# Side-chain replacements in a minibinder against a HicA family toxin

The site on this type II toxin-antitoxin HicA family toxin from Haloferacales posed a problem of mixed chemistry. Aromatic rings and small nonpolar residues lay beside acidic loops and exposed backbone, so a binder had to cover greasy surface while accommodating the polar groups around it.

Target sequence: MSGPPRDFSGREIVSVLSSFGYRKDRQRGSHAIMKYTNPDTNEVRTVTVPLHDRVKIGTLQSIAEQCGADDFDAWCRWIDEHR

Starting binder, a helical minibinder of 86 residues: DREALFDELIAALERSERRGGGQKADPHQLHLLMQLEMSKGIDEEIARKLRRARRILMKDGDLSPADLREAVRIVREARDRYRRSR

Computed backbone of the complex, before any changes:
Amino acid sequence: MSGPPRDFSGREIVSVLSSFGYRKDRQRGSHAIMKYTNPDTNEVRTVTVPLHDRVKIGTLQSIAEQCGADDFDAWCRWIDEHR
Amino acid sequence: DREALFDELIAALERSERRGGGQKADPHQLHLLMQLEMSKGIDEEIARKLRRARRILMKDGDLSPADLREAVRIVREARDRYRRSR
């Protein structure tokens, strides 16, 4: 069986991140700046998502890394499941 | 550290359990769970347990105290297995 799909739009990624505690902090041109603040420690995780209709795979890998995902396939399944 | 993430998630779930349920899952709990699910170094059994906990937390409708108790139990089992596999 082939791996999870990898054809995501930036808007799909932003939508999923928003459902899991991120907020859109601001937009810089064609990029959304998403922030998650841990309510217990106040640590901030920032994820930058280009708002393209089809985000290139190298950029998807970078976004997953920014989300703290060590397993890119697991991240893709998560996006796909919740988009 | 992943063990710290397990502990933080368990504490967050236990706080919700003490409140008696009646709400949807806190986004912070879901965030921590997803961080653990996406970590390398967890085996498939741990991953299955975490997915099962996520399905409980994301069920339709409000979470009951029993739902929260079951999610805590599952996450504790996953943490215990993680500790043994180190």

The binder's second helix lay across the target's Phe20, Tyr22, Tyr36, Trp75 and Trp78. Its first helix reached the target's Asn38 and Asp40, and its third met Phe20, Glu81 and His82. Every structure and outcome here was computed, and nothing was measured. Each round made one replacement in the running best, initially the starting design, and was judged against it.

## Round 1: Met38 to Lys

The binder's Met38, in the second helix, rested against the target's Ala69, Trp75 and Trp78 and made backbone hydrogen bonds with Asp70 and Asp71. Lys here gave a far worse predicted binder, and the replacement was dropped.

The variant had no reliable pose from which to read contacts. A likely reason was the cost of pushing a charged amine, which needs water or polar partners, into a nonpolar patch.

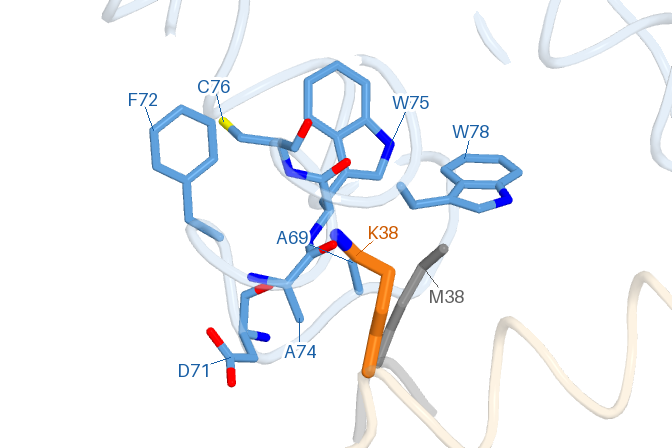
Met38 to Lys, laid onto the earlier design's pose near target Ala69, Trp75 and Trp78, with the old side chain gray, the new one orange and target residues blue. In every panel, a dashed line is a polar contact in that particular model; the description keeps to bonds found in a majority of the models.

## Round 2: Pro27 to Tyr

The binder's Pro27, early in the second helix, only grazed the target's Phe20 and Gly21. For this binder, Tyr was predicted to be binding-neutral, and Pro stayed.

The ring lay against the target's Ser19, Phe20 and Gly21. That extra contact brought no evident benefit, perhaps because it was at the rim of the site.

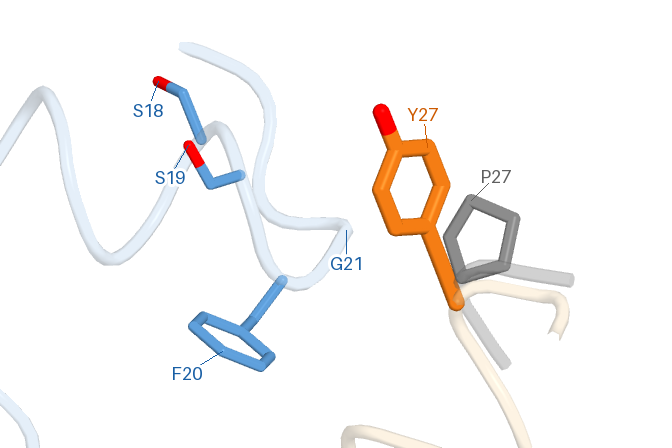
Pro27 to Tyr, with target Ser19, Phe20 and Gly21.

## Round 3: Leu63 to Pro

The binder's Leu63 sat in a loop and had no lasting contact with the target. Modelled binding after the replacement with Pro appeared unchanged, and Leu was retained.

Pro made no steady contact either. The loop apparently tolerated its more constrained backbone.

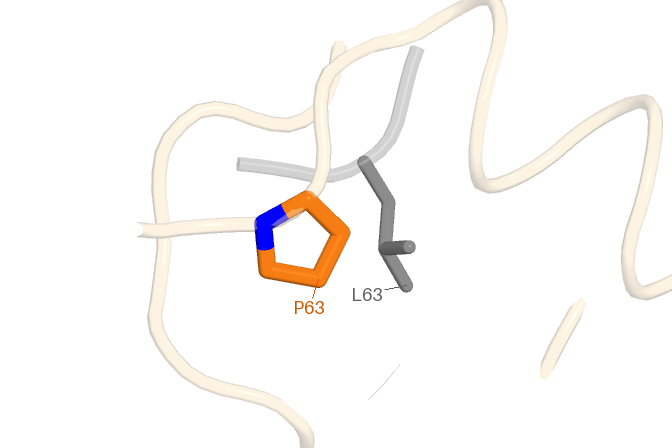
Leu63 to Pro, with no target residue close enough to be drawn.

## Round 4: Glu8 to His

The binder's Glu8, in the first helix, hydrogen-bonded to the target's Asn38 but also sat near the like charge of Asp40. When introduced, His had essentially no effect on predicted binding and was not kept.

His held no steady contact with the target. Losing a hydrogen bond may have offset the relief of repulsion, or neither may have mattered much.

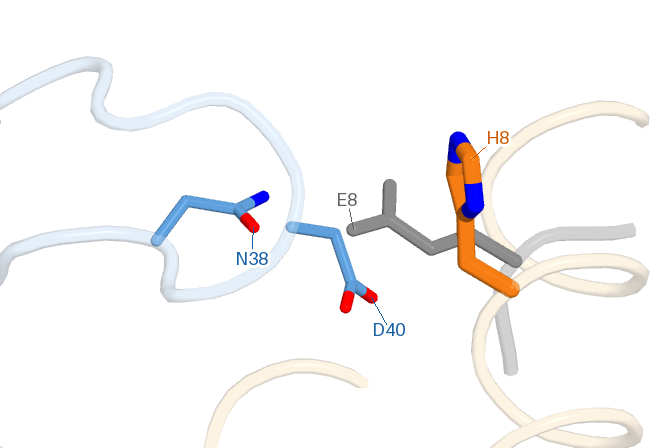
Glu8 to His, with target Asn38 and Asp40.

## Round 5: His28 to Tyr

The binder's His28, in the second helix, hydrogen-bonded to the target's Tyr36 and Asp40 and leaned on Pro39. Weaker binding was computed for Tyr, so His remained.

No dependable pose emerged for this variant. The longer, bulkier ring may have fitted poorly against this strand and loop of the target, although there were no contacts to confirm it.

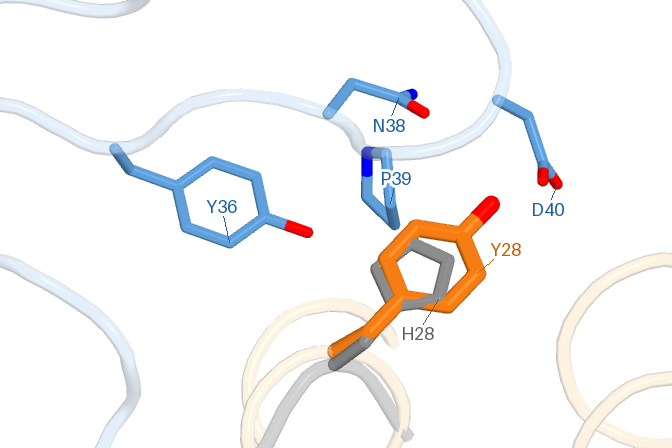
His28 to Tyr, with target Tyr36, Asn38, Pro39 and Asp40.

## Round 6: Leu30 to Glu

The binder's Leu30, also in the second helix, lay against the target's Phe20. Glu made a worse predicted binder and was discarded.

Glu still touched Phe20, so the difference probably lay in the kind of contact. A carboxylate is a poor cover for a nonpolar ring and is costly to shield from water.

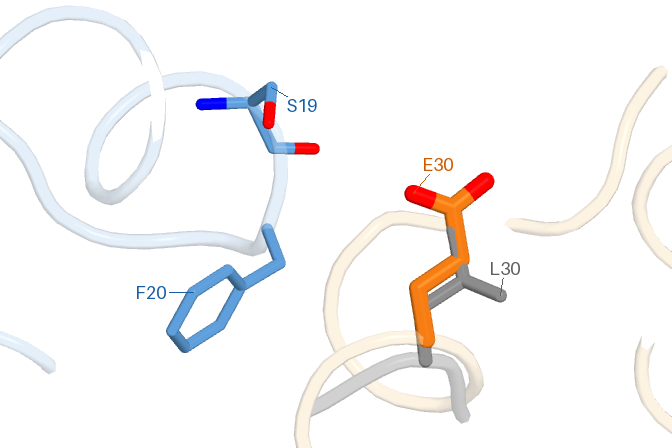
Leu30 to Glu, with target Ser19 and Phe20.

## Round 7: Glu37 to Tyr

The binder's Glu37, late in the second helix, just brushed the target's Ala74. For this binder, Tyr was predicted to help binding greatly, and the variant became the running best.

Tyr37 settled against the target's Ala74 and Trp78, and the binder's Arg54 gained contact with Trp78 too. The ring probably covered nonpolar helix surface that Glu had left open. Removing a negative charge near an acidic part of the target may also have helped.

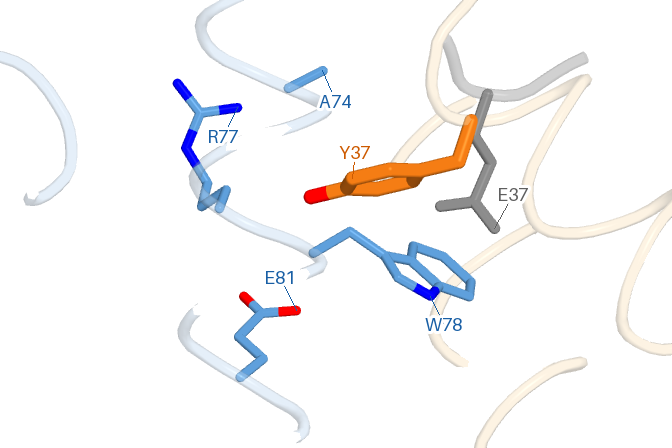
Glu37 to Tyr, with target Ala74, Arg77, Trp78 and Glu81.

## Round 8: Arg54 to Asn

The binder's Arg54, in the third helix, formed a salt bridge with the target's Glu81 and lay against Trp78 and His82. Predicted binding after the replacement with Asn was improved, and Asn54 joined Tyr37 in the running best.

Asn54 touched the target's Phe20 and Trp78 and hydrogen-bonded to His82. The salt bridge was gone, as was the contact between the binder's Met58 and target His82. A compact, neutral amide seemed to suit the space among these rings better than a long, charged side chain.

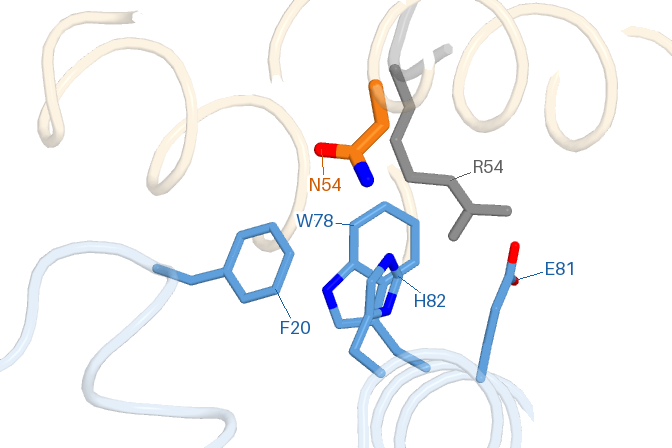
Arg54 to Asn, with target Phe20, Trp78, Glu81 and His82.

## Round 9: Met38 to Phe

In the running best, the binder's Met38 touched the target's Ala69 and Trp75 and retained its backbone hydrogen bonds with Asp70 and Asp71. When introduced, Phe improved modelled binding and was carried forward with Tyr37 and Asn54.

Phe38 preserved those contacts and added the target's Gly68 and Ala74, while the binder's Met34 gained contact with target Tyr22. A broad, rigid ring probably filled the space beside these small residues more fully. Together with the Lys result, this suggested a preference for uncharged, hydrophobic bulk.

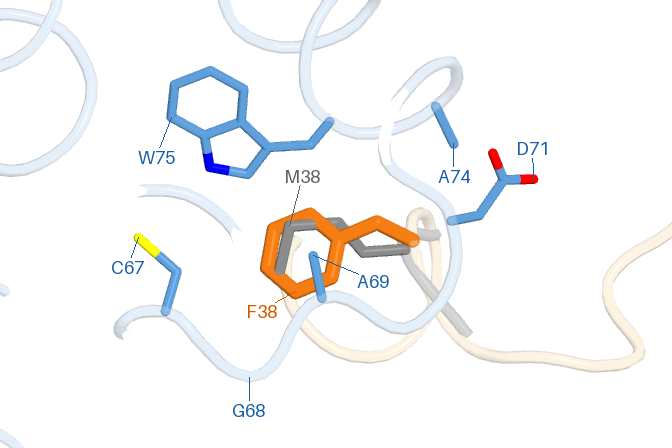
Met38 to Phe, with target Gly68, Ala69, Ala74 and Trp75.

## Round 10: Asn54 to Trp

The binder's Asn54 sat against the target's Phe20 and Trp78, with a hydrogen bond to His82. Much weaker binding was computed for Trp, and Asn stayed.

Trp54 touched Phe20 and His82 but lost the hydrogen bond and the contact with Trp78, which the binder's Phe38 now reached. The binder's His31 also lost its hydrogen bond to the backbone of target Phe20, and the binder's Met58 lost contact with that residue. The indole was probably too large and displaced its neighbours, consistent with Asn having outperformed the longer Arg.

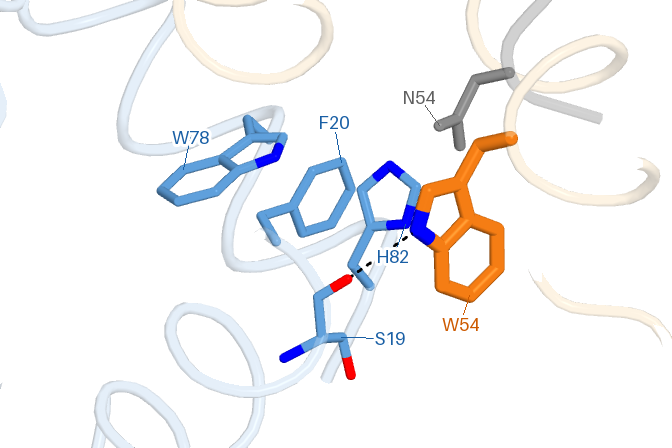
Asn54 to Trp, with target Phe20, Trp78 and His82.

## Round 11: Lys40 to Arg

The binder's Lys40, in the loop after the second helix, touched the target's Asp70 and formed a backbone hydrogen bond with it. Arg brought no appreciable change in predicted binding and was not adopted.

Arg made the same contacts, as might be expected of an exchange between long, positive side chains.

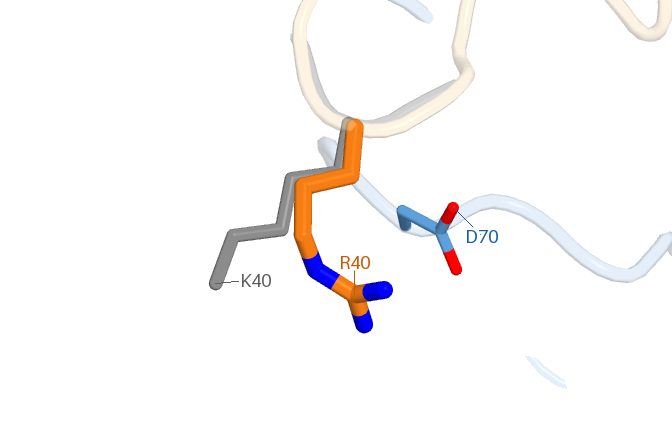
Lys40 to Arg, with target Asp70.

## Round 12: Tyr37 to Phe

The binder's Tyr37 covered the target's Ala74 and Trp78. For this binder, Phe was binding-neutral in the prediction, so Tyr remained.

Phe covered the same residues, suggesting that the ring mattered and the hydroxyl was dispensable. Nearby, the binder's Arg51 gained a salt bridge with the target's Glu81 but also approached the like charge of Arg77.

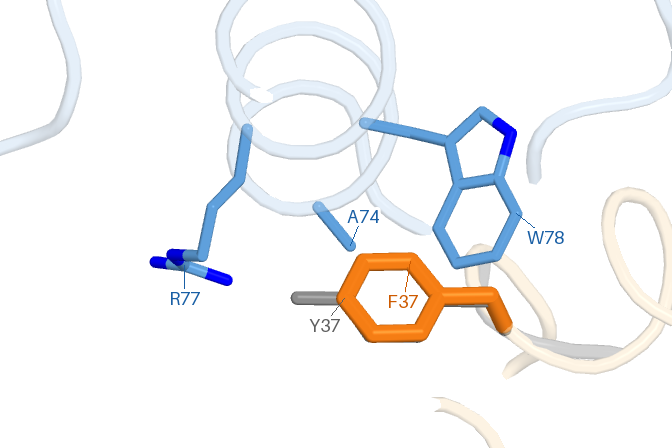
Tyr37 to Phe, with target Ala74, Arg77 and Trp78.

## Round 13: His28 to Ile

By this stage the binder's His28 hydrogen-bonded to the target's Tyr36 and touched Pro39, without the earlier bond to Asp40. Computed binding after the replacement with Ile looked unchanged, and His was kept.

Ile held on to Pro39 and gave up the hydrogen bond, which therefore seemed inessential. This pointed to size or shape as the difficulty with Tyr, although Tyr had been tried in an earlier design.

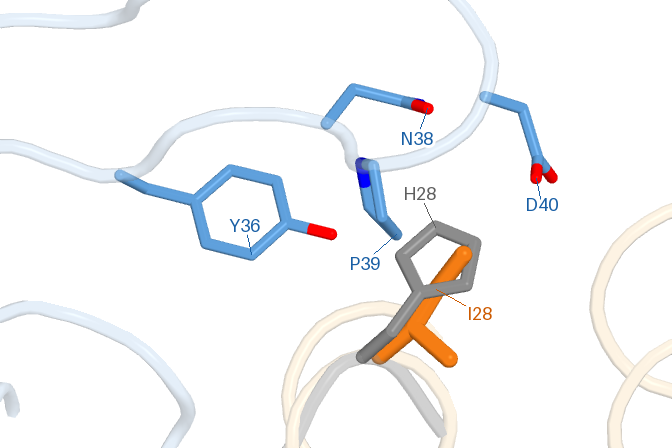
His28 to Ile, with target Tyr36, Pro39 and Asp40.

## Round 14: Pro27 to Leu

The binder's Pro27 still made only glancing contact with the target's Phe20 and Gly21. When introduced, Leu had no notable effect on expected binding and was set aside.

Leu rested on the target's Gly21. As with Tyr, covering more of this edge seemed to offer little.

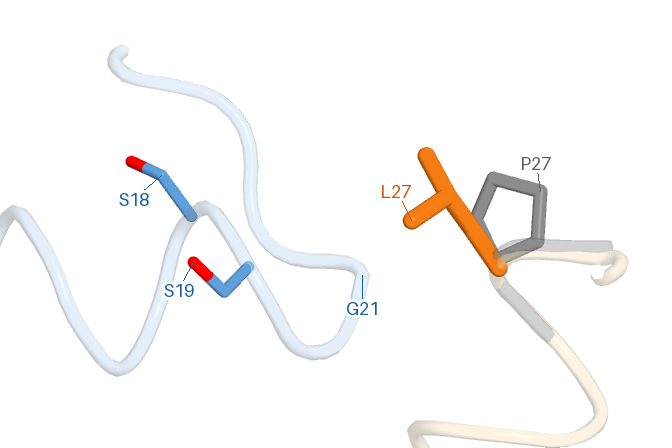
Pro27 to Leu, with target Ser18, Ser19 and Gly21.

## Round 15: Arg51 to Lys

The binder's Arg51, in the third helix, scarcely reached the target's Trp78 and Glu81. Essentially unaltered binding was computed for Lys, and Arg stayed.

Lys lay against Glu81 and formed a salt bridge with it. Such a pair may be worth little when water competes for both charges, which also fitted the loss of a bridge to Glu81 in round 8.

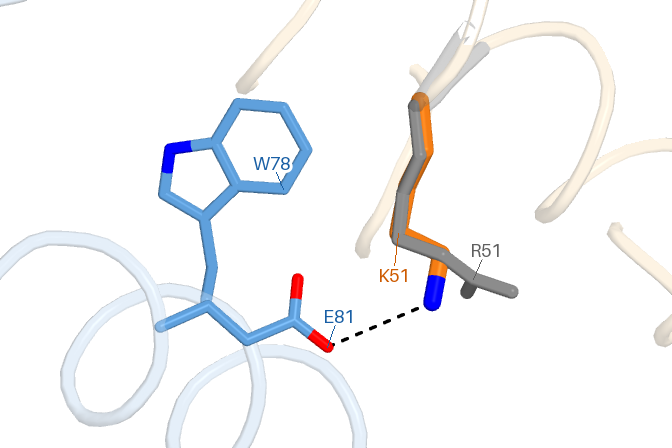
Arg51 to Lys, with target Trp78 and Glu81.

## Round 16: Arg2 to Lys

The binder's Arg2, at the start of the first helix, formed a salt bridge with the target's Asp70. Lys gave no real change in predicted binding and was not kept.

The salt bridge persisted, so either positive group apparently served. Whether the charge itself was needed went untested.

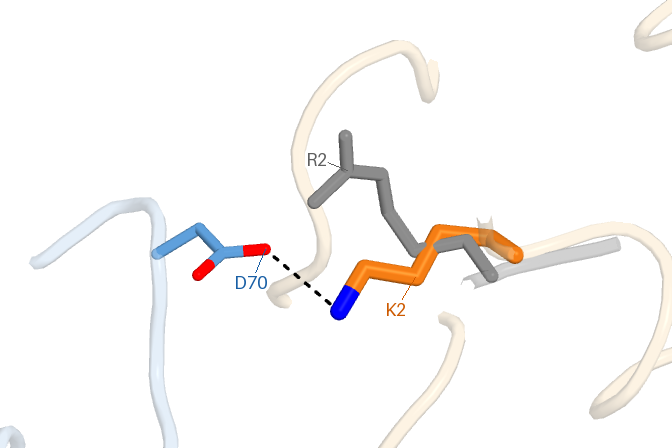
Arg2 to Lys, with target Asp70.

## Round 17: Lys40 to Asn

The binder's Lys40 still lay against the target's Asp70, with a backbone hydrogen bond to it. For this binder, Asn was modelled as binding-neutral, and Lys remained.

Asn kept both interactions despite being shorter and uncharged. Taken with the Arg result, this suggested that backbone placement mattered more here than side-chain charge.

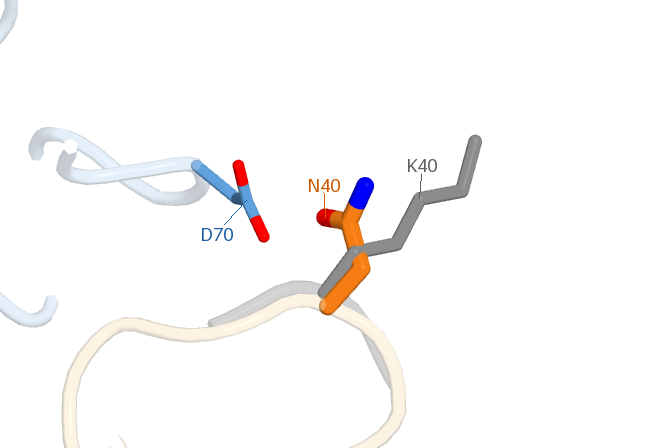
Lys40 to Asn, with target Asp70.

## The resulting design

The best design overall came from round 9 and carried Glu37 to Tyr, Met38 to Phe and Arg54 to Asn. Its interface was modelled with confidence, and its predicted binding was far better than that of the starting design.

Final binder: DREALFDELIAALERSERRGGGQKADPHQLHLLMQLYFSKGIDEEIARKLRRANRILMKDGDLSPADLREAVRIVREARDRYRRSR

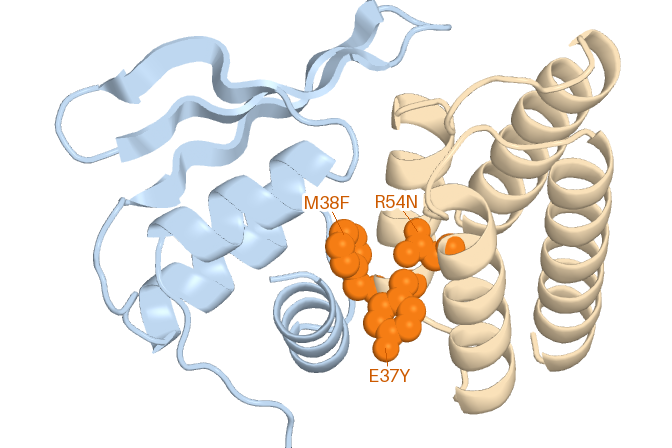
The whole final complex, with the target pale blue, the binder pale orange and the side chains that differ from the start as orange spheres.

## What this target wanted from a binder

The predictions favored hydrophobic coverage from the binder's second helix: an aromatic ring, Tyr or Phe, at position 37 over the target's Ala74 and Trp78, Phe at 38 against Ala69 and Trp75, and nonpolar Leu at 30 on Phe20. In the third helix they favored compact, polar Asn at 54, within hydrogen-bonding reach of the target's His82.

The binder's His31, Met34 and Met58 also contacted the target's Phe20, while binder Gln35 hydrogen-bonded to the backbone of target Cys67 and binder Arg15 paired with target Asp40. None of these was varied, so their preferences remained unknown.

The predictions disfavored Lys at binder position 38, Glu at 30 or 37, and oversized rings such as Trp at 54 or Tyr at 28. The replacements tried at binder positions 2, 8, 27, 40, 51 and 63 made little difference. Overall, the models favored well-fitted, uncharged side chains on the target's aromatic surface over extra contacts or salt bridges at its edge.